The target is a DUF2007 domain-containing protein from Bacteroidales.

Target sequence, possibly a single domain: MSELKTVAKFADPMLASISQGLLESNGIRAEIFGEVSSYPSFNVAEQDIELKVNAEDYDSALSILAASDKAE

Starting nanobody, numbered sequentially: QVQLVESGGGLVQAGGSLRLSCTASGRTISTYNVAWFRQAPGKEREFLATVNMRSGEAYYMDSVKGRFTISRDKGKNTVYLQMDSLKPEDTAVYYCTAYRLSPPGTLYWGQGTQVTVSS

A model of the two together, with the target as the first chain:
């Protein structure tokens, strides 16, 4: 039923955590995928951290993340 | 480019309150978001709350919602974390970070400030 879609990718696990929290505080369940070592990635393709949401939440999640830096 | 300094940590009894500050220098953070994280011994860093410096809009993780309040003062280039109803499990080093998500970039971190909550 629910298909997970990637709304964002990160090299930094802390940005992934912030983004997950932003989505969840807006009522969107978000999951982080990708193993992160205690060392920064030497190759972004090997250390991709993906933030995924249910397909039904995809457009809303993109909007919330895009708005995070905007001023009113 | 941006230097962040946390302050306001200390020892407090359970049920007490502390107010942490995070002040930026080098350049203004008025166009950034600022987040608070904490790291307890032997645990991973935990995201707590974030505020948009432009709008003042704030978001909280459930673990601190209702007890912690994040706020900002653009004129002083400073973000605060008011921590009420503190528990021993809140004992940690607290860090602030300035960041953007569109596009994601380098996080700027402070040195951290120790908060110890005794029973």
């Amino acid at each position: 039923m629910s298909e997970l879609k990637t709304v964002a990718k990160f090299a930094d696990p802390m940005l992934a955590s912030i983004s997950q929290g932003l989505l969840e505080s807006n009522g969107i369940r978000a999951e982080i995928f990708g193993e992160v070592s205690s060392y920064p990635s030497f190759n972004v393709a090997e250390q991709d951290i993906e933030l995924k949401v249910n397909a039904e939440d995809y457009d809303s999640a993109l909007s919330i993340l895009a708005a995070s830096d905007k001023a009113e | 480019q941006v230097q962040l300094v946390e302050s306001g940590g200390g020892l407090v009894q359970a049920g007490g309150s502390l107010r942490l500050s995070c002040t930026a220098s080098g350049r203004t953070i008025s166009t950034y978001n600022v987040a608070w994280f904490r790291q307890a011994p032997g645990k991973e860093r935990e995201f707590l709350a974030t505020v948009n410096m432009r709008s003042g809009e704030a978001y909280y993780m459930d673990s601190v919602k209702g007890r912690f309040t994040i706020s900002r003062d653009k004129g002083k280039n400073t973000v605060y974390l008011q921590m009420d109803s503190l528990k021993p499990e809140d004992t940690a080093v607290y860090y602030c970070t300035a960041y953007r998500l569109s596009p994601p970039g380098t996080l700027y971190w402070g040195q951290g400030t120790q908060v110890t909550v005794s029973s």

All structures and binding effects here are computed, not observed.

The first mutant carries T106L and L107V in the binder's CDR3. T106 has no stable contact, while L107 rests on target D12 and L15. Once these substitutions are made, the predicted interaction is about the same, and the starting design remains the template. L106 reaches target L15 as V107 loses its hold, so one hydrophobic contact may simply replace another.

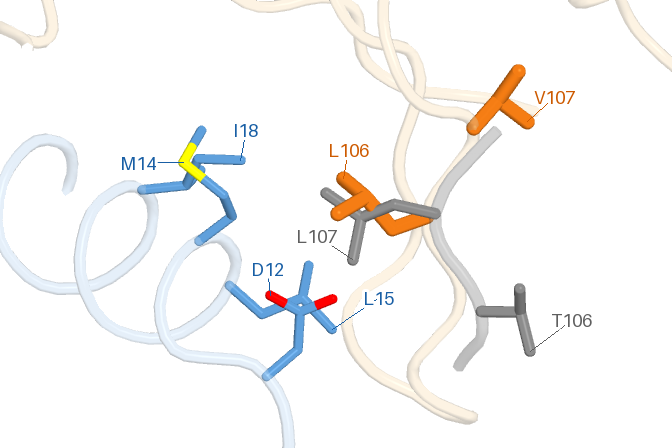
T106L and L107V near target D12, M14, L15 and I18, with old side chains gray, new ones orange and target residues blue. Each close-up shows one of several predicted models, with close polar atoms joined by dashes; the text goes by what most predictions agree on, which may be fewer bonds.

The next mutant combines N52S, R54G and R100H. In CDR2, N52 hydrogen-bonds to the target backbone at S68 and K70, and R54 touches target A71; in CDR3, R100 meets target D69. For this variant, the modelled interface binds much as before, and the template stays. H100 keeps its contact, while S52 and G54 only graze the target, suggesting that small residues are tolerated there.

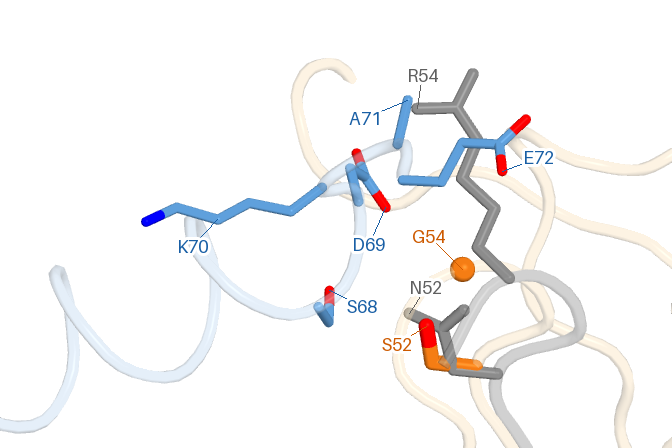
N52S and R54G beside target S68 to E72.

L101V and S102A change CDR3 residues whose backbones hydrogen-bond to target D69; S102 also bonds to the backbone of target L65. When modelled, the pair appears to impair binding and is dropped. The binder cannot be placed reliably, so its new contacts are unknown, though losing the serine hydroxyl may contribute.

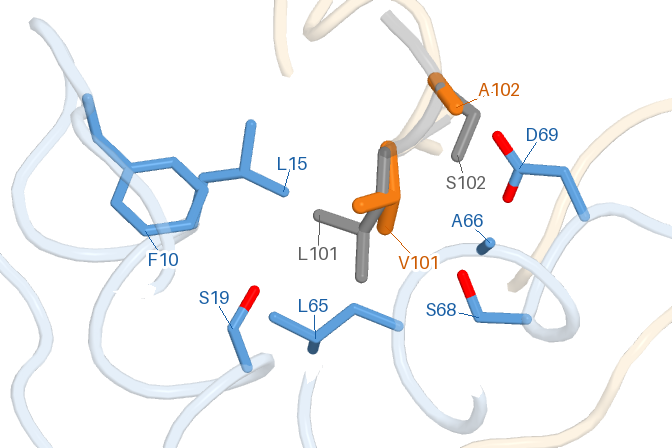
L101V and S102A near target L15, L65 and D69.

Y59T alters a CDR2 tyrosine lying against target L22 and S25, and L107V shortens the leucine on target D12 and L15. With both made, the binder is expected to grip more tightly, and this mutant becomes the template. T59 retains target L22, V107 keeps both partners, and binder L101 and S102 gain target L15 and A66, respectively. L107V brought no gain alongside T106L, which hints at a benefit from the smaller residue at 59 without isolating it.

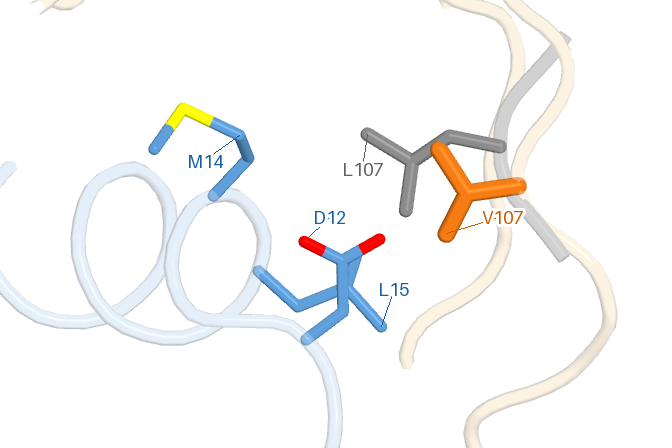
L107V beside target D12, M14 and L15.

Y32L in CDR1 comes with G105P and T106L in CDR3. Y32 and T106 lack stable contacts, and G105 only brushes target L15. Once these are made, the computed interaction is strengthened, and all three enter the template. P105 sits against target L15, which L106 skims, and binder T59 gains a hydrogen bond to target S25. Proline may add nonpolar surface and stiffen the loop, though its share is unknown.

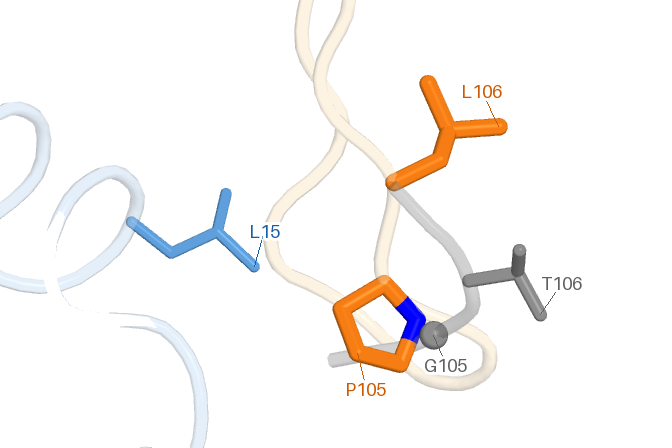
G105P and T106L beside target L15.

The next mutant has N33T, N52L and S55N. Binder N33 hydrogen-bonds to target S68 and D69, N52 bonds to the target backbone, and S55 touches target E72. This variant is predicted to bind far worse and is set aside. T33 keeps only a bond to the backbone of target S68, L52 hardly reaches that residue, and N55 has no stable partner. Leucine's side chain cannot hydrogen-bond, which probably suits this polar stretch poorly.

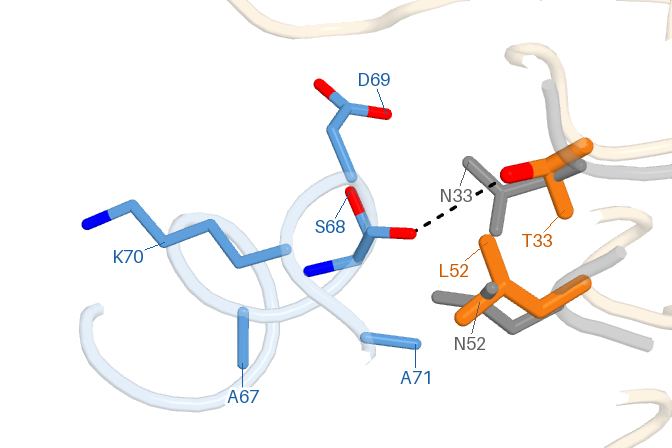
N33T and N52L near target A67 to A71.

T59Y, L106V and V107L replace the threonine bonded to target S25 and the residues that graze and touch target L15, respectively. In the model, they appear to impair binding severely, so the template stands. Y59 spreads over target L22, S25 and N26 without the hydrogen bond. L107 adds target M14, but binder P105 loses target L15. The larger residues at 59 and 107 may disturb the fit.

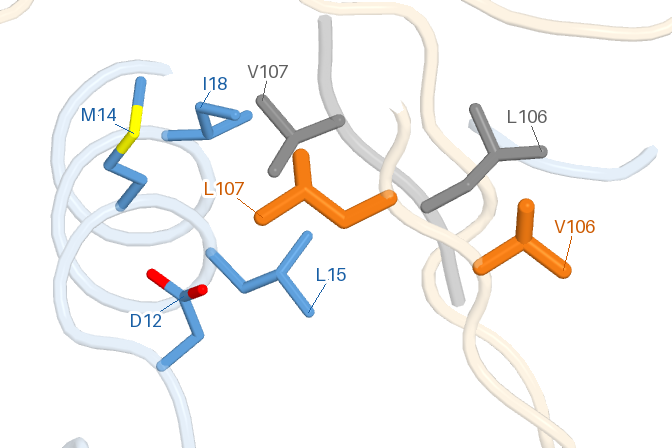
L106V and V107L near target D12, M14, L15 and I18.

R54Y, T59G and V107P change the binder's contacts with target A71, S25 and L15, respectively. With these in place, the expected grip is far looser than the template's, and they are discarded. Y54 gains a bond to the backbone of target E72, but G59 scarcely reaches target S25 and P107 shifts to target M14. The losses on the target's helix plausibly outweigh the gain at its tail.

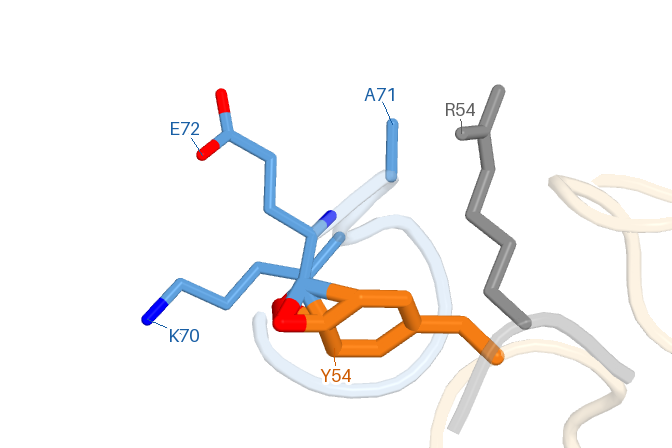
R54Y beside target K70, A71 and E72.

Next come T31N, N33S and P105R. T31 has no stable partner, N33 bonds to target S68 and D69, and P105 leans on target L15. Once they are made, the predicted interaction is undermined, and the template is unchanged. N31 stays unengaged, S33 and R105 make only glancing contact, and binder T59 loses target S25. A flexible, charged arginine is probably a poor partner for leucine.

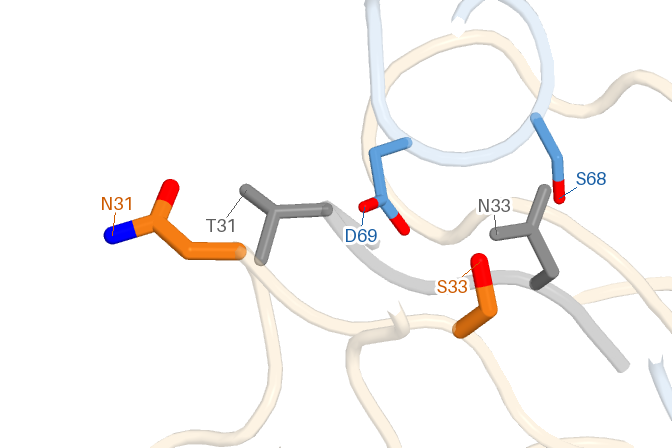
T31N and N33S near target S68 and D69.

N33H, R54L and R100L replace that same asparagine and the arginines on target A71 and D69. For this mutant, computed binding is far worse, and nothing is kept. H33 retains a bond to the backbone of target S68, L54 touches target A71 and E72, and L100 makes little contact. Binder N52 and T59 lose their bonds to target S68 and S25, respectively, perhaps because the histidine ring displaces CDR2.

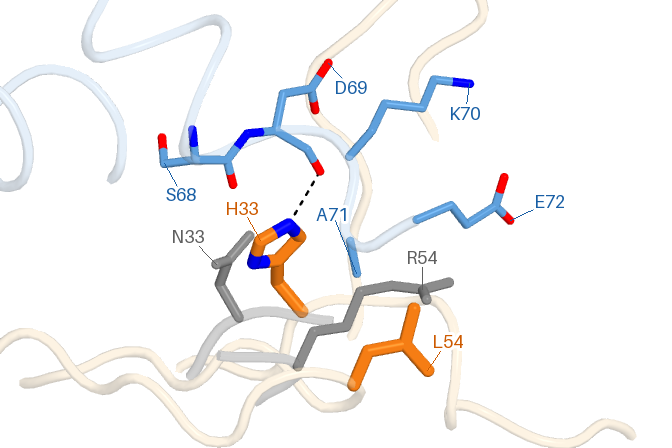
N33H and R54L beside target S68 to E72.

Y99R and S102R replace a CDR3 tyrosine on target I18 and the serine bonded to target D69. Modelled together, they appear to impair binding greatly and are not retained. No dependable placement emerges, so contacts cannot explain the result. Long, charged side chains may suit neither the hydrophobic site nor the serine's space.

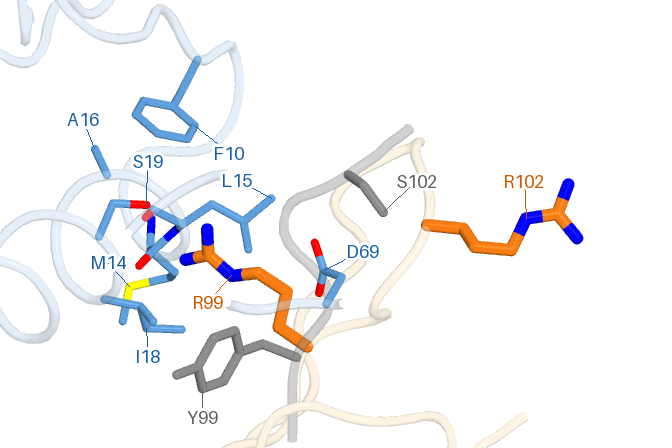
Y99R and S102R laid onto the template's pose, near target L15, I18 and D69.

The next mutant carries T31D, N33G and R54I. T31 is unengaged, N33 bonds to target S68 and D69, and R54 touches target A71. Once these are made, the binder is predicted to hold more tightly, and this becomes the template. D31 brushes target D69, G33 gives up the asparagine's bonds, and I54 lies against target K70 and A71. Binder N52 gains a bond to the backbone of target A67, and T59 reaches target N26. Removing the side chain at 33 may let CDR2 settle closer, although no substitution is tested alone.

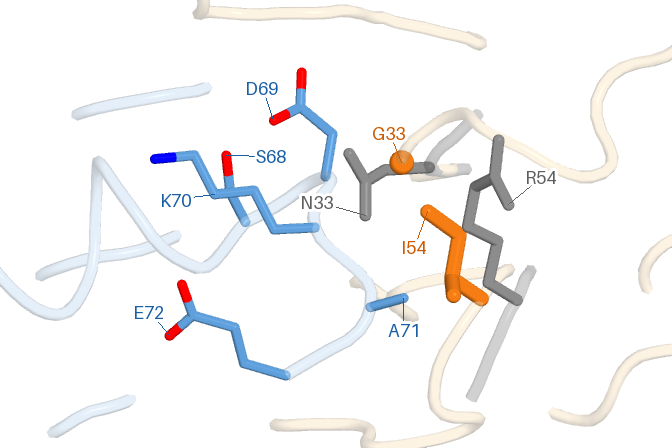
N33G and R54I beside target S68 to E72.

T50I, N52Q and V107Y follow. T50 skims target L22 and S25, N52 bonds to the target backbone at A67, S68 and K70, and V107 touches target L15. With these substitutions, the modelled interaction is badly undermined, and the template stays. I50 meets target L22 and Y107 covers target D12, M14 and L15, but Q52 merely rests on target S68. Glutamine's extra carbon may carry its amide out of bonding position.

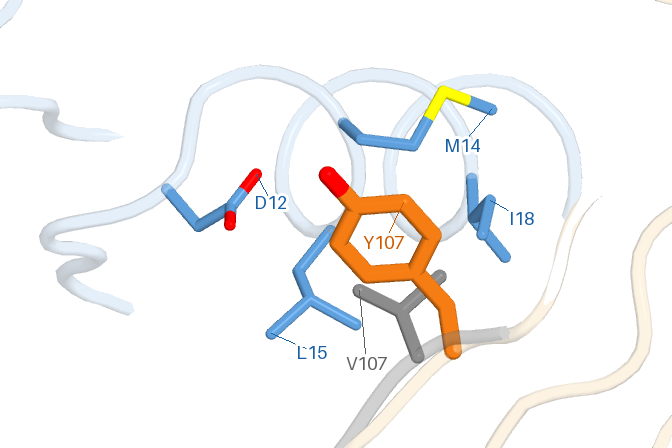
V107Y near target D12, M14, L15 and I18.

T50F and L106Y put aromatic rings where the binder lightly touches target L22 and S25, and target L15, respectively. This variant is expected to bind worse and is dropped. F50 contacts target L22 and S68, while Y106 remains peripheral. Binder T59 and T97 lose target N26 and I18, respectively, so the added bulk may shift the interface.

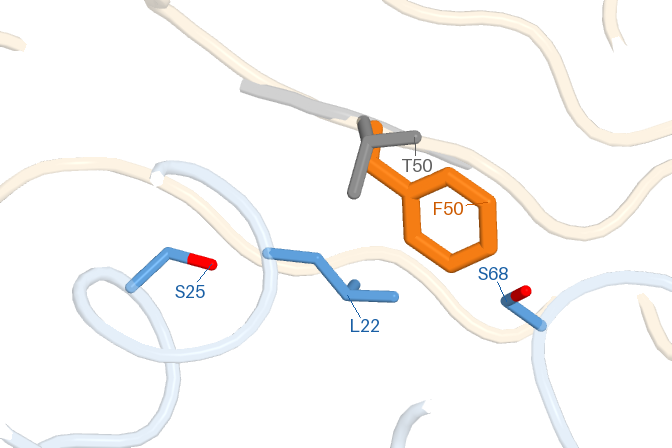
T50F among target L22, S25 and S68.

S30N, N52R and T59Y change an unengaged CDR1 serine, the asparagine holding the target backbone, and the threonine on target S25 and N26. In the model, the set appears to weaken binding sharply and is not adopted. N30 finds no partner. R52 touches target D69 but bonds only to target S68, and Y59 again lacks the bond to target S25. Both are probably too large to reproduce the short polar contacts.

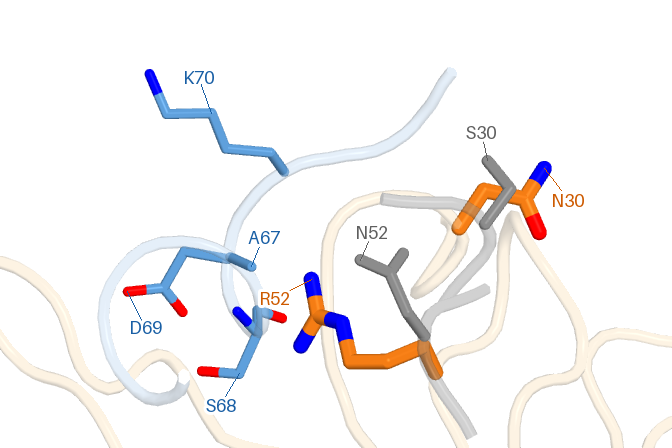
S30N and N52R near target A67 to K70.

N52H, L101N and S102G alter that asparagine and the CDR3 residues bonded to target D69. Once they are made, the predicted grip is far looser, and the template is kept. H52 touches target S68 without hydrogen bonds; N101 bonds to target D69, which G102 only grazes. Weakening the anchors at 52 and 102 together likely loosens the hold on the target's tail.

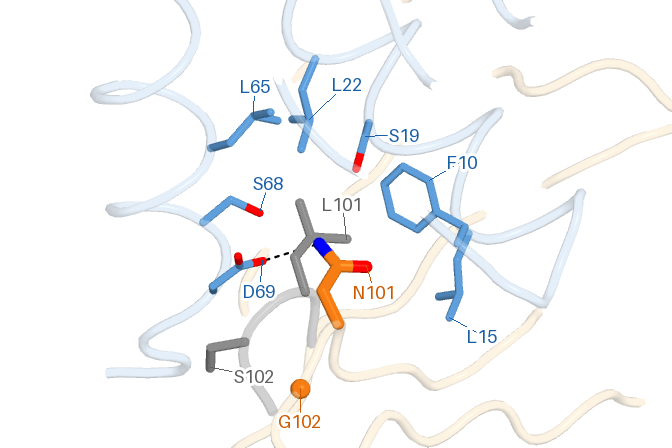
L101N and S102G near target L15, L65, S68 and D69.

The best design carries T31D, Y32L, N33G, R54I, Y59T, G105P, T106L and L107V. It is predicted to bind far better than the start, with a confidently modelled interface.

Final sequence: QVQLVESGGGLVQAGGSLRLSCTASGRTISDLGVAWFRQAPGKEREFLATVNMISGEATYMDSVKGRFTISRDKGKNTVYLQMDSLKPEDTAVYYCTAYRLSPPPLVYWGQGTQVTVSS

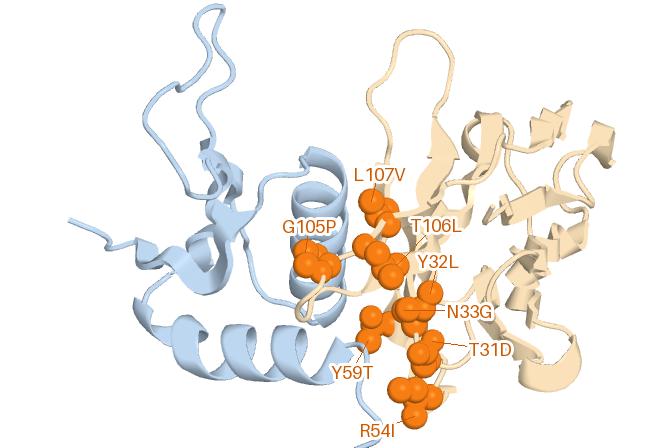
The final complex, with the target pale blue, the binder pale orange and side chains that differ from the start as orange spheres.

The predictions favor a binder that covers the target's helix from M14 to N26 and hydrogen-bonds to its tail. The helix takes mostly nonpolar and aromatic partners: binder W109 on target M14, P105 and V107 on target L15, F37, T97 and Y99 on target I18, and F47 over target G21. At its polar end, the favored design has a small hydroxyl residue, T59, bonded to target S25, with binder M61 alongside.

Along the tail, the predictions favor short polar groups: binder N52 reaching the backbone of target A67, S68 and K70, and binder S102 and the L101 backbone holding target D69. Glycine at binder position 33 goes well with a nonpolar I54 against target K70 and A71.

They disfavor bulkier residues at binder positions 50, 52 and 59, glycine at 59, arginine at 99 or 105, and replacing S102, even when the mutant gains other contacts. Every mutant combines substitutions, so these preferences for single positions remain inferences.